# Side-chain replacements in a minibinder against RecX

The target was the regulatory protein RecX from Peptoniphilus.

Target sequence: MIIKNILYNKKSNTFTVNTDTDYNFEILEDTLVKFNLYKSMEINHEIIKNILFENKKYIAINLSLKYIRNLKTEYEIREYLKLNQIETEIIDKTICYLQSMNYIDDLKYAKYYTSDKIRINKHGLQKIRLALSLKGINKNIIDSVFEDADTDTEHKNLLSEIEKKIKYNKTDKNQYEKLLKYLTNKGYSYSKIKLALKEINYK

Starting binder: MTKRERFLQEALELLEDMLAFLFAMQKLGEADGDDDSQEMFNNLLALYQQMKDEIRPRLIQLRQEPRRFRDDDDDDDDD

Every structure and outcome described here was computed, and none has been checked by experiment.

## The first helix and the C-terminal loop

The first mutant combined L19R, E30Q and D71P. In the binder's first helix, Leu19 had rested against target Phe15 and Glu29, and Glu30 had grazed target Lys39. Asp71, in the loop after the second helix, had made a hydrogen bond to target Tyr113 and salt bridges to Lys117 and Lys135. The calculation favored the mutant, which became the working design.

The binder shifted on the target. Arg19 formed a salt bridge with target Glu29 and a hydrogen bond to Asn13, Gln30 hydrogen-bonded to the backbone of target Ile6, and Pro71 had no lasting partner. Elsewhere, binder Asn42 reached the backbone of target Leu37, while binder Lys52 lost its salt bridges. Arginine suits a site beside a carboxylate, but the gain could not be assigned to any one replacement.

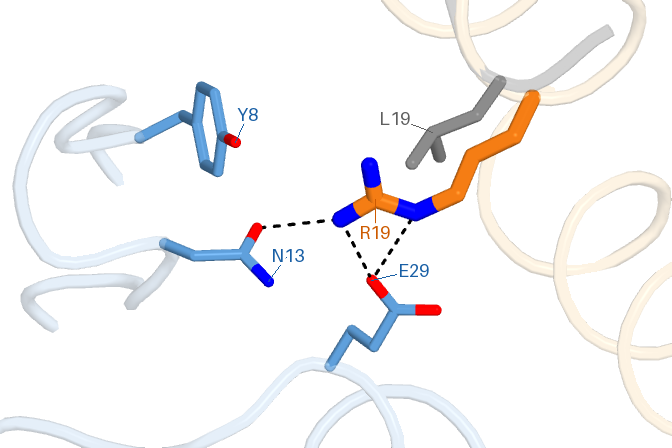
L19R near target Tyr8, Asn13 and Glu29, with the old binder laid onto the new pose, the old side chain in gray, the new one in orange and target residues in blue. Each close-up shows one of several predicted models, with close polar atoms joined by dashes; the text goes by what most predictions agree on, which may be fewer bonds.

## The Tyr103 and Phe15 patches

R56G removed a second-helix arginine that had been hydrogen-bonded to target Tyr103. This was strongly disfavored by the calculation and was dropped. The binder could no longer be placed reliably on the target. Glycine both deletes the side chain and loosens a helix, and either could have mattered.

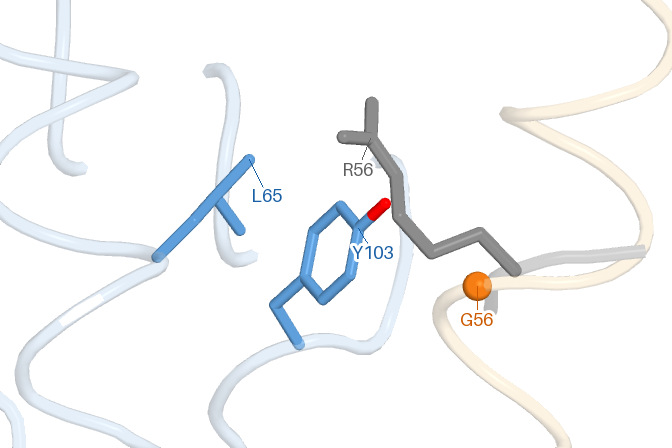
R56G beside target Leu65 and Tyr103.

In the first helix, Q26F replaced a glutamine that had only brushed target Phe15. The mutant was computed to be about neutral, so Gln26 stayed. The new ring made glancing contact with target Ile6 and Phe15, and far away binder Arg68 met target Leu71. The phenylalanine apparently buried too little surface to help.

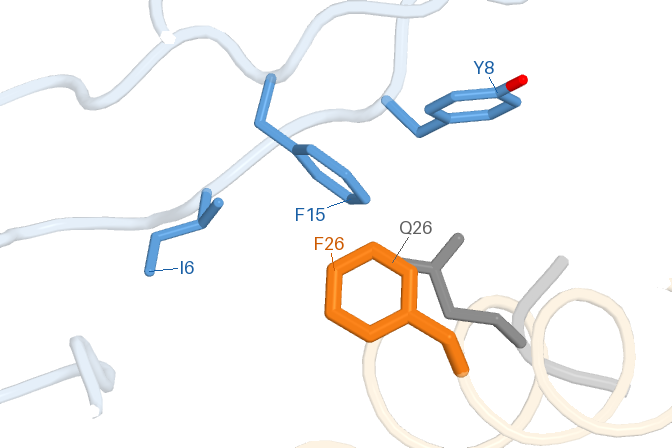
Q26F with target Ile6, Tyr8 and Phe15.

Binder Pro57 lay against target Tyr103, and P57L exchanged it for leucine. The result was a far poorer predicted binder, and it was discarded. No dependable binding mode emerged. Proline offers a compact surface to an aromatic ring and tends to bend a helix, so leucine may have changed both the fit and the helix's path.

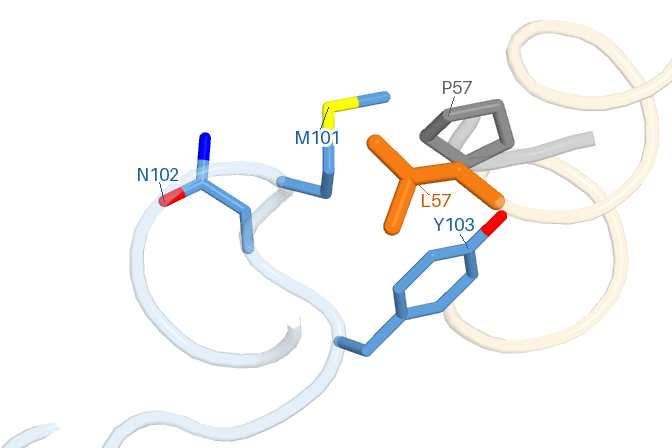
P57L near target Met101, Asn102 and Tyr103.

P57I put isoleucine at the same contact with target Tyr103. It too was computed to be highly unfavorable, and the proline was retained. Again the placement of the binder was uncertain, suggesting that hydrophobic bulk could not substitute for proline's shape.

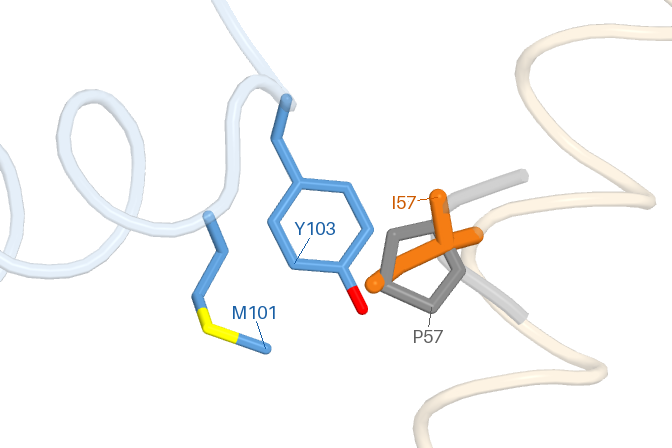
P57I next to target Met101 and Tyr103.

## Around target Leu71

The next mutant carried F23L, K52R and Q64F. Binder Phe23 had sat against target Tyr8 and Phe15, and Lys52 had lacked a stable partner. Gln64, late in the second helix, had touched target Asn70 and Leu71 and hydrogen-bonded to the backbone of Ile68. This was a better predicted binder, and all three replacements entered the working design.

Leu23 kept the same aromatic neighbors, Arg52 formed a salt bridge with target Asp30, and Phe64 lay across target Ile68, Asn70 and Leu71. Arginine's longer reach and phenylalanine's nonpolar face were both plausible contributors, though this mutant did not separate their effects from that of Leu23.

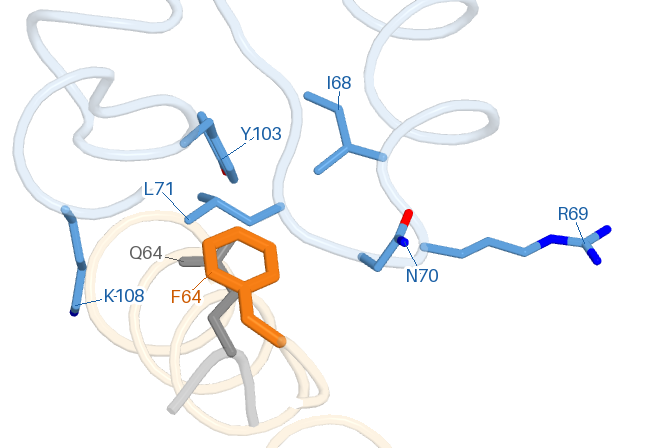
Q64F among target Ile68, Arg69, Asn70, Leu71, Tyr103 and Lys108.

F64Y added a hydroxyl to the ring that covered target Ile68, Asn70 and Leu71. The calculation was essentially indifferent, and Phe64 remained. The binder moved so that Tyr64 met target Leu71, Tyr109 and Tyr112, while binder Ile60 took up the contact with Ile68. One set of packing interactions seemed to have been traded for a comparable one.

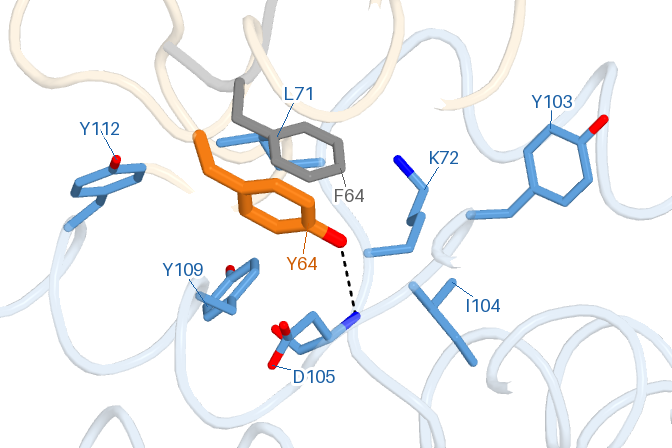
F64Y with nearby target residues including Leu71, Tyr103, Tyr109 and Tyr112, the old binder laid onto the new pose.

## The Glu29 and Tyr103 sites and the acidic tail

R19L, R56Y and D78V were introduced together. Binder Arg19 had engaged target Asn13 and Glu29, Arg56 had both leaned on and hydrogen-bonded to target Tyr103, and Asp78 in the tail had skimmed target Lys165. The combination was heavily disfavored by the calculation and was set aside. No trustworthy complex was obtained. Losing the polar contacts of both arginines was a likely cause, though their shares were unknown.

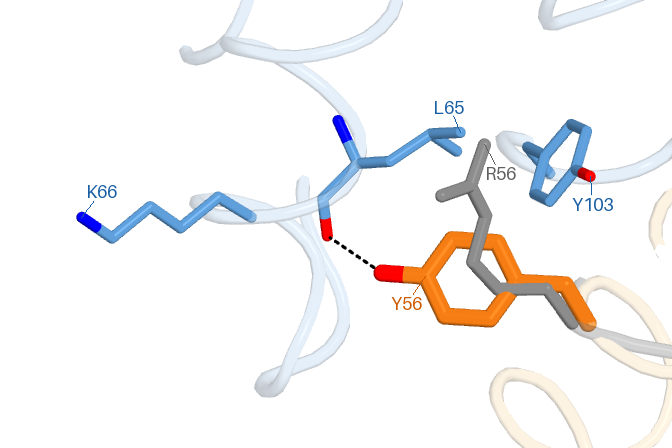
R56Y near target Leu65, Lys66 and Tyr103.

Another mutant joined Y48H and R56V with D78V. Binder Tyr48 and Asp78 had been only marginally in touch with target Glu29 and Lys165, respectively, whereas Arg56 had been seated against Tyr103. This was a much poorer predicted binder, leaving the working design unchanged. Its position on the target was again unresolved. Given the result with glycine, the loss of Arg56 was the leading suspect, although valine was not tested alone.

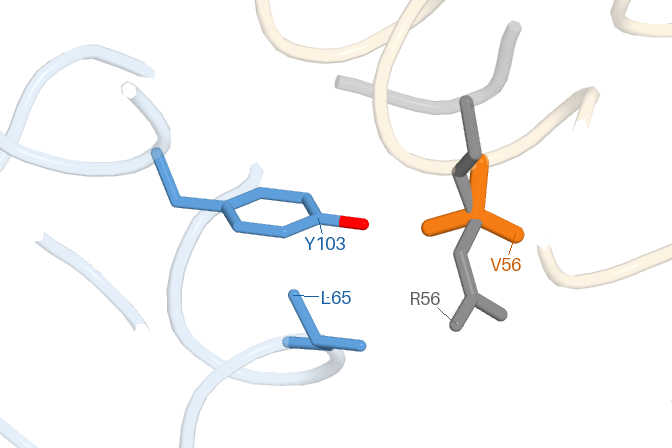
R56V beside target Leu65 and Tyr103.

## Along the second helix

P66I changed a proline near the end of the binder's second helix that had no consistent contact with the target. The replacement was computed to be favorable and was carried forward.

Ile66 had no steady target contact either, but its neighbors rearranged. Binder Phe64 exchanged target Asn70 for Tyr112, Arg68 settled against target Asp116, and the backbone of Phe69 hydrogen-bonded to that aspartate. Binder Arg56 lost its packing against target Tyr103 but kept the hydrogen bond. The benefit was presumably indirect, with removal of the proline letting the helix end and loop sit differently.

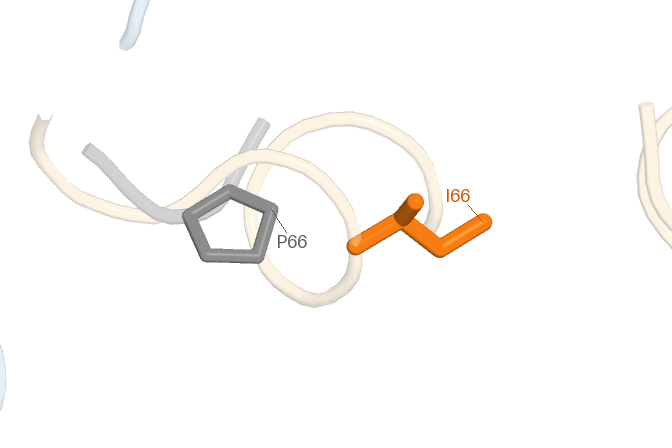
P66I with the old binder laid onto the new pose and no target residue close enough to be drawn.

L23F, N42H and P57Q came as a group. Binder Leu23 had contacted target Tyr8 and Phe15, Asn42 had hydrogen-bonded to target Asn36 and the backbone of Leu37, and Pro57 had rested on target Tyr103. The calculation disfavored this mutant, and it was not kept.

In a shifted complex, Phe23 had the same partners as the leucine. His42 kept the bond to target Leu37 and touched Leu32, but lost Asn36. Gln57 lay against target Met101 and Tyr103 and hydrogen-bonded to the Met101 backbone, while binder Arg56 lost its hydrogen bond to Tyr103. Proline was thus not strictly required for a defined complex in this background, perhaps because a flexible, polar glutamine could adapt where leucine and isoleucine had not. The cost could not be pinned on a single replacement.

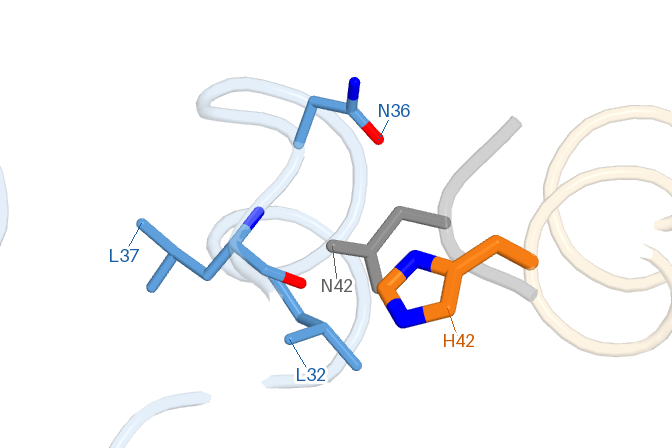
N42H with target Leu32, Asn36 and Leu37.

Midway along the helix, Q49L replaced a glutamine that had hydrogen-bonded to target Glu29 and touched Asp30 and Val33. The mutant was favored by the calculation and became the working design. Leu49 gave up the hydrogen bond but fitted against all of these residues, and at a distance the backbone of binder Pro71 bonded to target Asn121. Leucine probably covered the valine and the carbon portions of the acidic side chains better than an amide could.

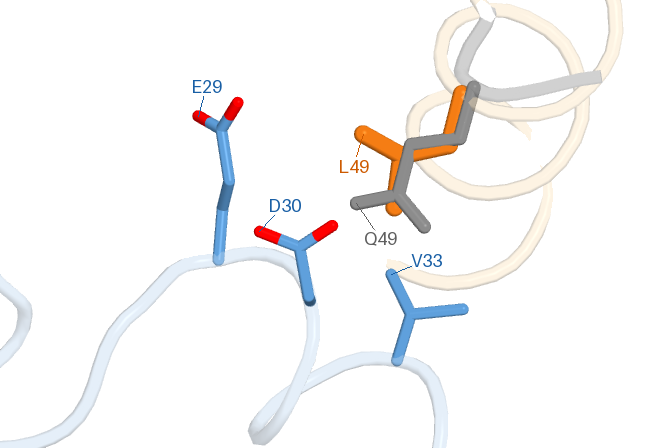
Q49L against target Glu29, Asp30 and Val33.

## The target's N-terminal strands and the Tyr38 loop

L23F was then made alone, at the binder's contact with target Tyr8 and Phe15. It gave a poorer predicted binder, so leucine stayed. Phe23 touched the same aromatics, but the distant binder loop rearranged, losing the backbone hydrogen bonds from Phe69 to target Asp116 and from Pro71 to Asn121. The local contacts did not explain the difference, though the larger ring may have fitted less easily. This result suggested that F23L had contributed to the earlier gain.

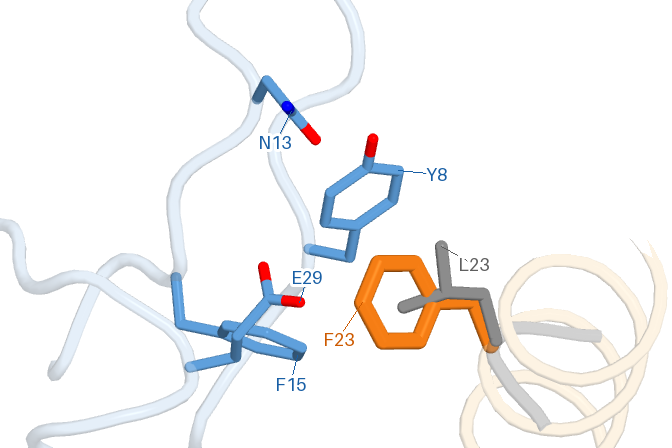
L23F among target Tyr8, Asn13, Phe15 and Glu29.

E39H altered a residue early in the second helix that had no regular partner on the target. Its computed effect was negligible, and it was not adopted. His39 leaned on target Tyr38, while binder Pro71 lost its bond to target Asn121. A contact at this edge of the interface seemed to be worth little, or was offset by that loss.

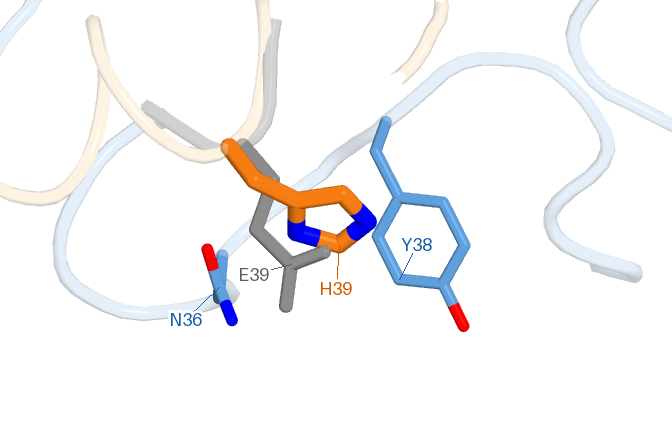
E39H near target Asn36 and Tyr38.

D35N, Q38Y and D53F were combined in the second helix. Binder Asp35 had lain against target Lys39, Gln38 against target Tyr38, and Asp53 against target Met101. The set was computed to be unfavorable and was left behind.

Asn35 drew back to a faint contact with target Lys39. The binder's new Tyr38 met the target's Tyr38 and hydrogen-bonded to the backbone of target Leu37, and Phe53 reached target Tyr97 as well as Met101. These added contacts did not account for the decline. Removing a negative charge beside a lysine may have cost something, but that replacement was not isolated.

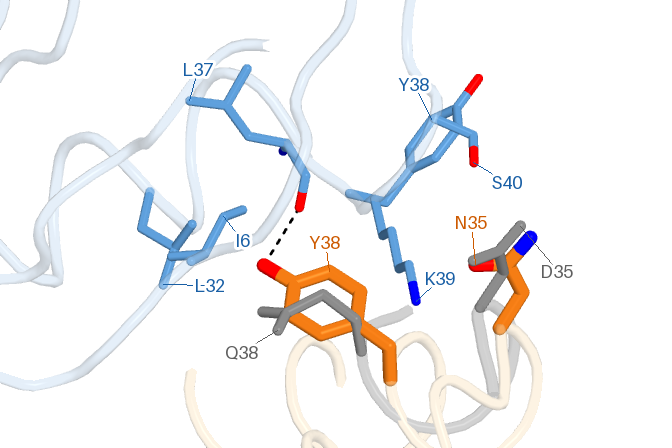
Q38Y and D35N with nearby target residues including Leu37, Tyr38, Lys39 and Ser40.

## The Val33 patch, Tyr103 and the tail

L49F, R56A and D75A made up the next mutant. Binder Leu49 had covered target Glu29, Asp30 and Val33, Arg56 had hydrogen-bonded to target Tyr103, and Asp75 had lightly touched target Asn121 and His123. The calculation disfavored it by a wide margin, and none of the replacements was retained.

Phe49 kept the leucine's partners, Ala56 touched target Tyr103 without a hydrogen bond, and Ala75 lost contact. The binder shifted, breaking the bonds from its Gln26 and Gln30 to the backbone of target Ile6 and pulling its Phe41 off target Phe15. The result fitted the pattern of the other Arg56 replacements, although crowding by Phe49 could also have contributed.

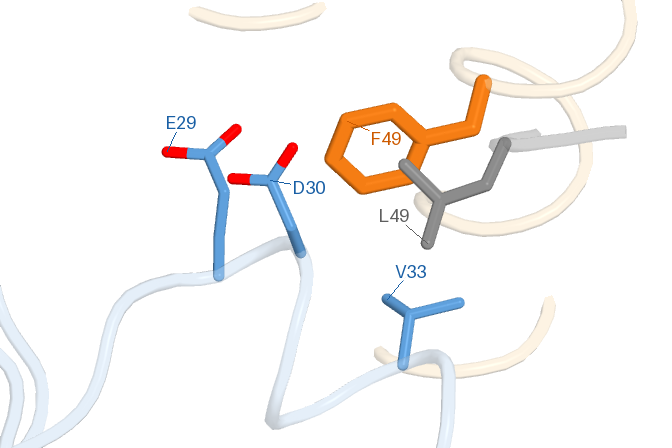
L49F against target Glu29, Asp30 and Val33.

## The final design and what RecX appeared to want

The best design was the one reached with Q49L, carrying L19R, F23L, E30Q, Q49L, K52R, Q64F, P66I and D71P. It was a far better predicted binder than the starting design, and its interface was modelled with confidence.

Final binder: MTKRERFLQEALELLEDMRAFLLAMQKLGQADGDDDSQEMFNNLLALYLQMRDEIRPRLIQLRFEIRRFRPDDDDDDDD

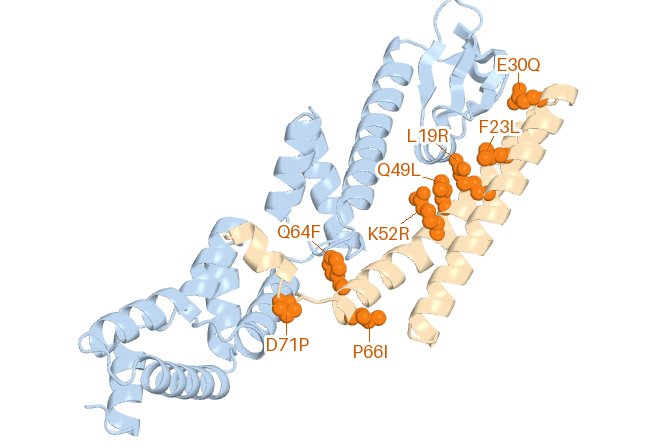
The whole final complex, with the target in pale blue, the binder in pale orange and side chains that differ from the start as orange spheres.

The predictions favored arginine at binder position 56 and proline at 57, both facing target Tyr103. Every mutant lacking Arg56 fared much worse, as did those with leucine or isoleucine at 57. They also favored leucine over glutamine at 49, against target Val33, and leucine over phenylalanine at 23, against target Tyr8 and Phe15.

Other features arrived in groups and were less individually certain. Binder Arg19 and Arg52 supplied positive charge to target Glu29 and Asp30, Gln30 offered an amide to the backbone of target Ile6, and an aromatic ring at 64, either phenylalanine or tyrosine, covered target Leu71. Isoleucine was preferred to proline at 66, apparently for setting up the loop in which binder Arg68 and Phe69 met target Tyr112 and Asp116.

Extra rings at the margins, at binder positions 26 and 39, brought no predicted benefit. Overall, the calculations favored moderately sized nonpolar side chains on the target's hydrophobic patches and arginines beside its acidic pair, and argued most strongly against disturbing the contact with Tyr103.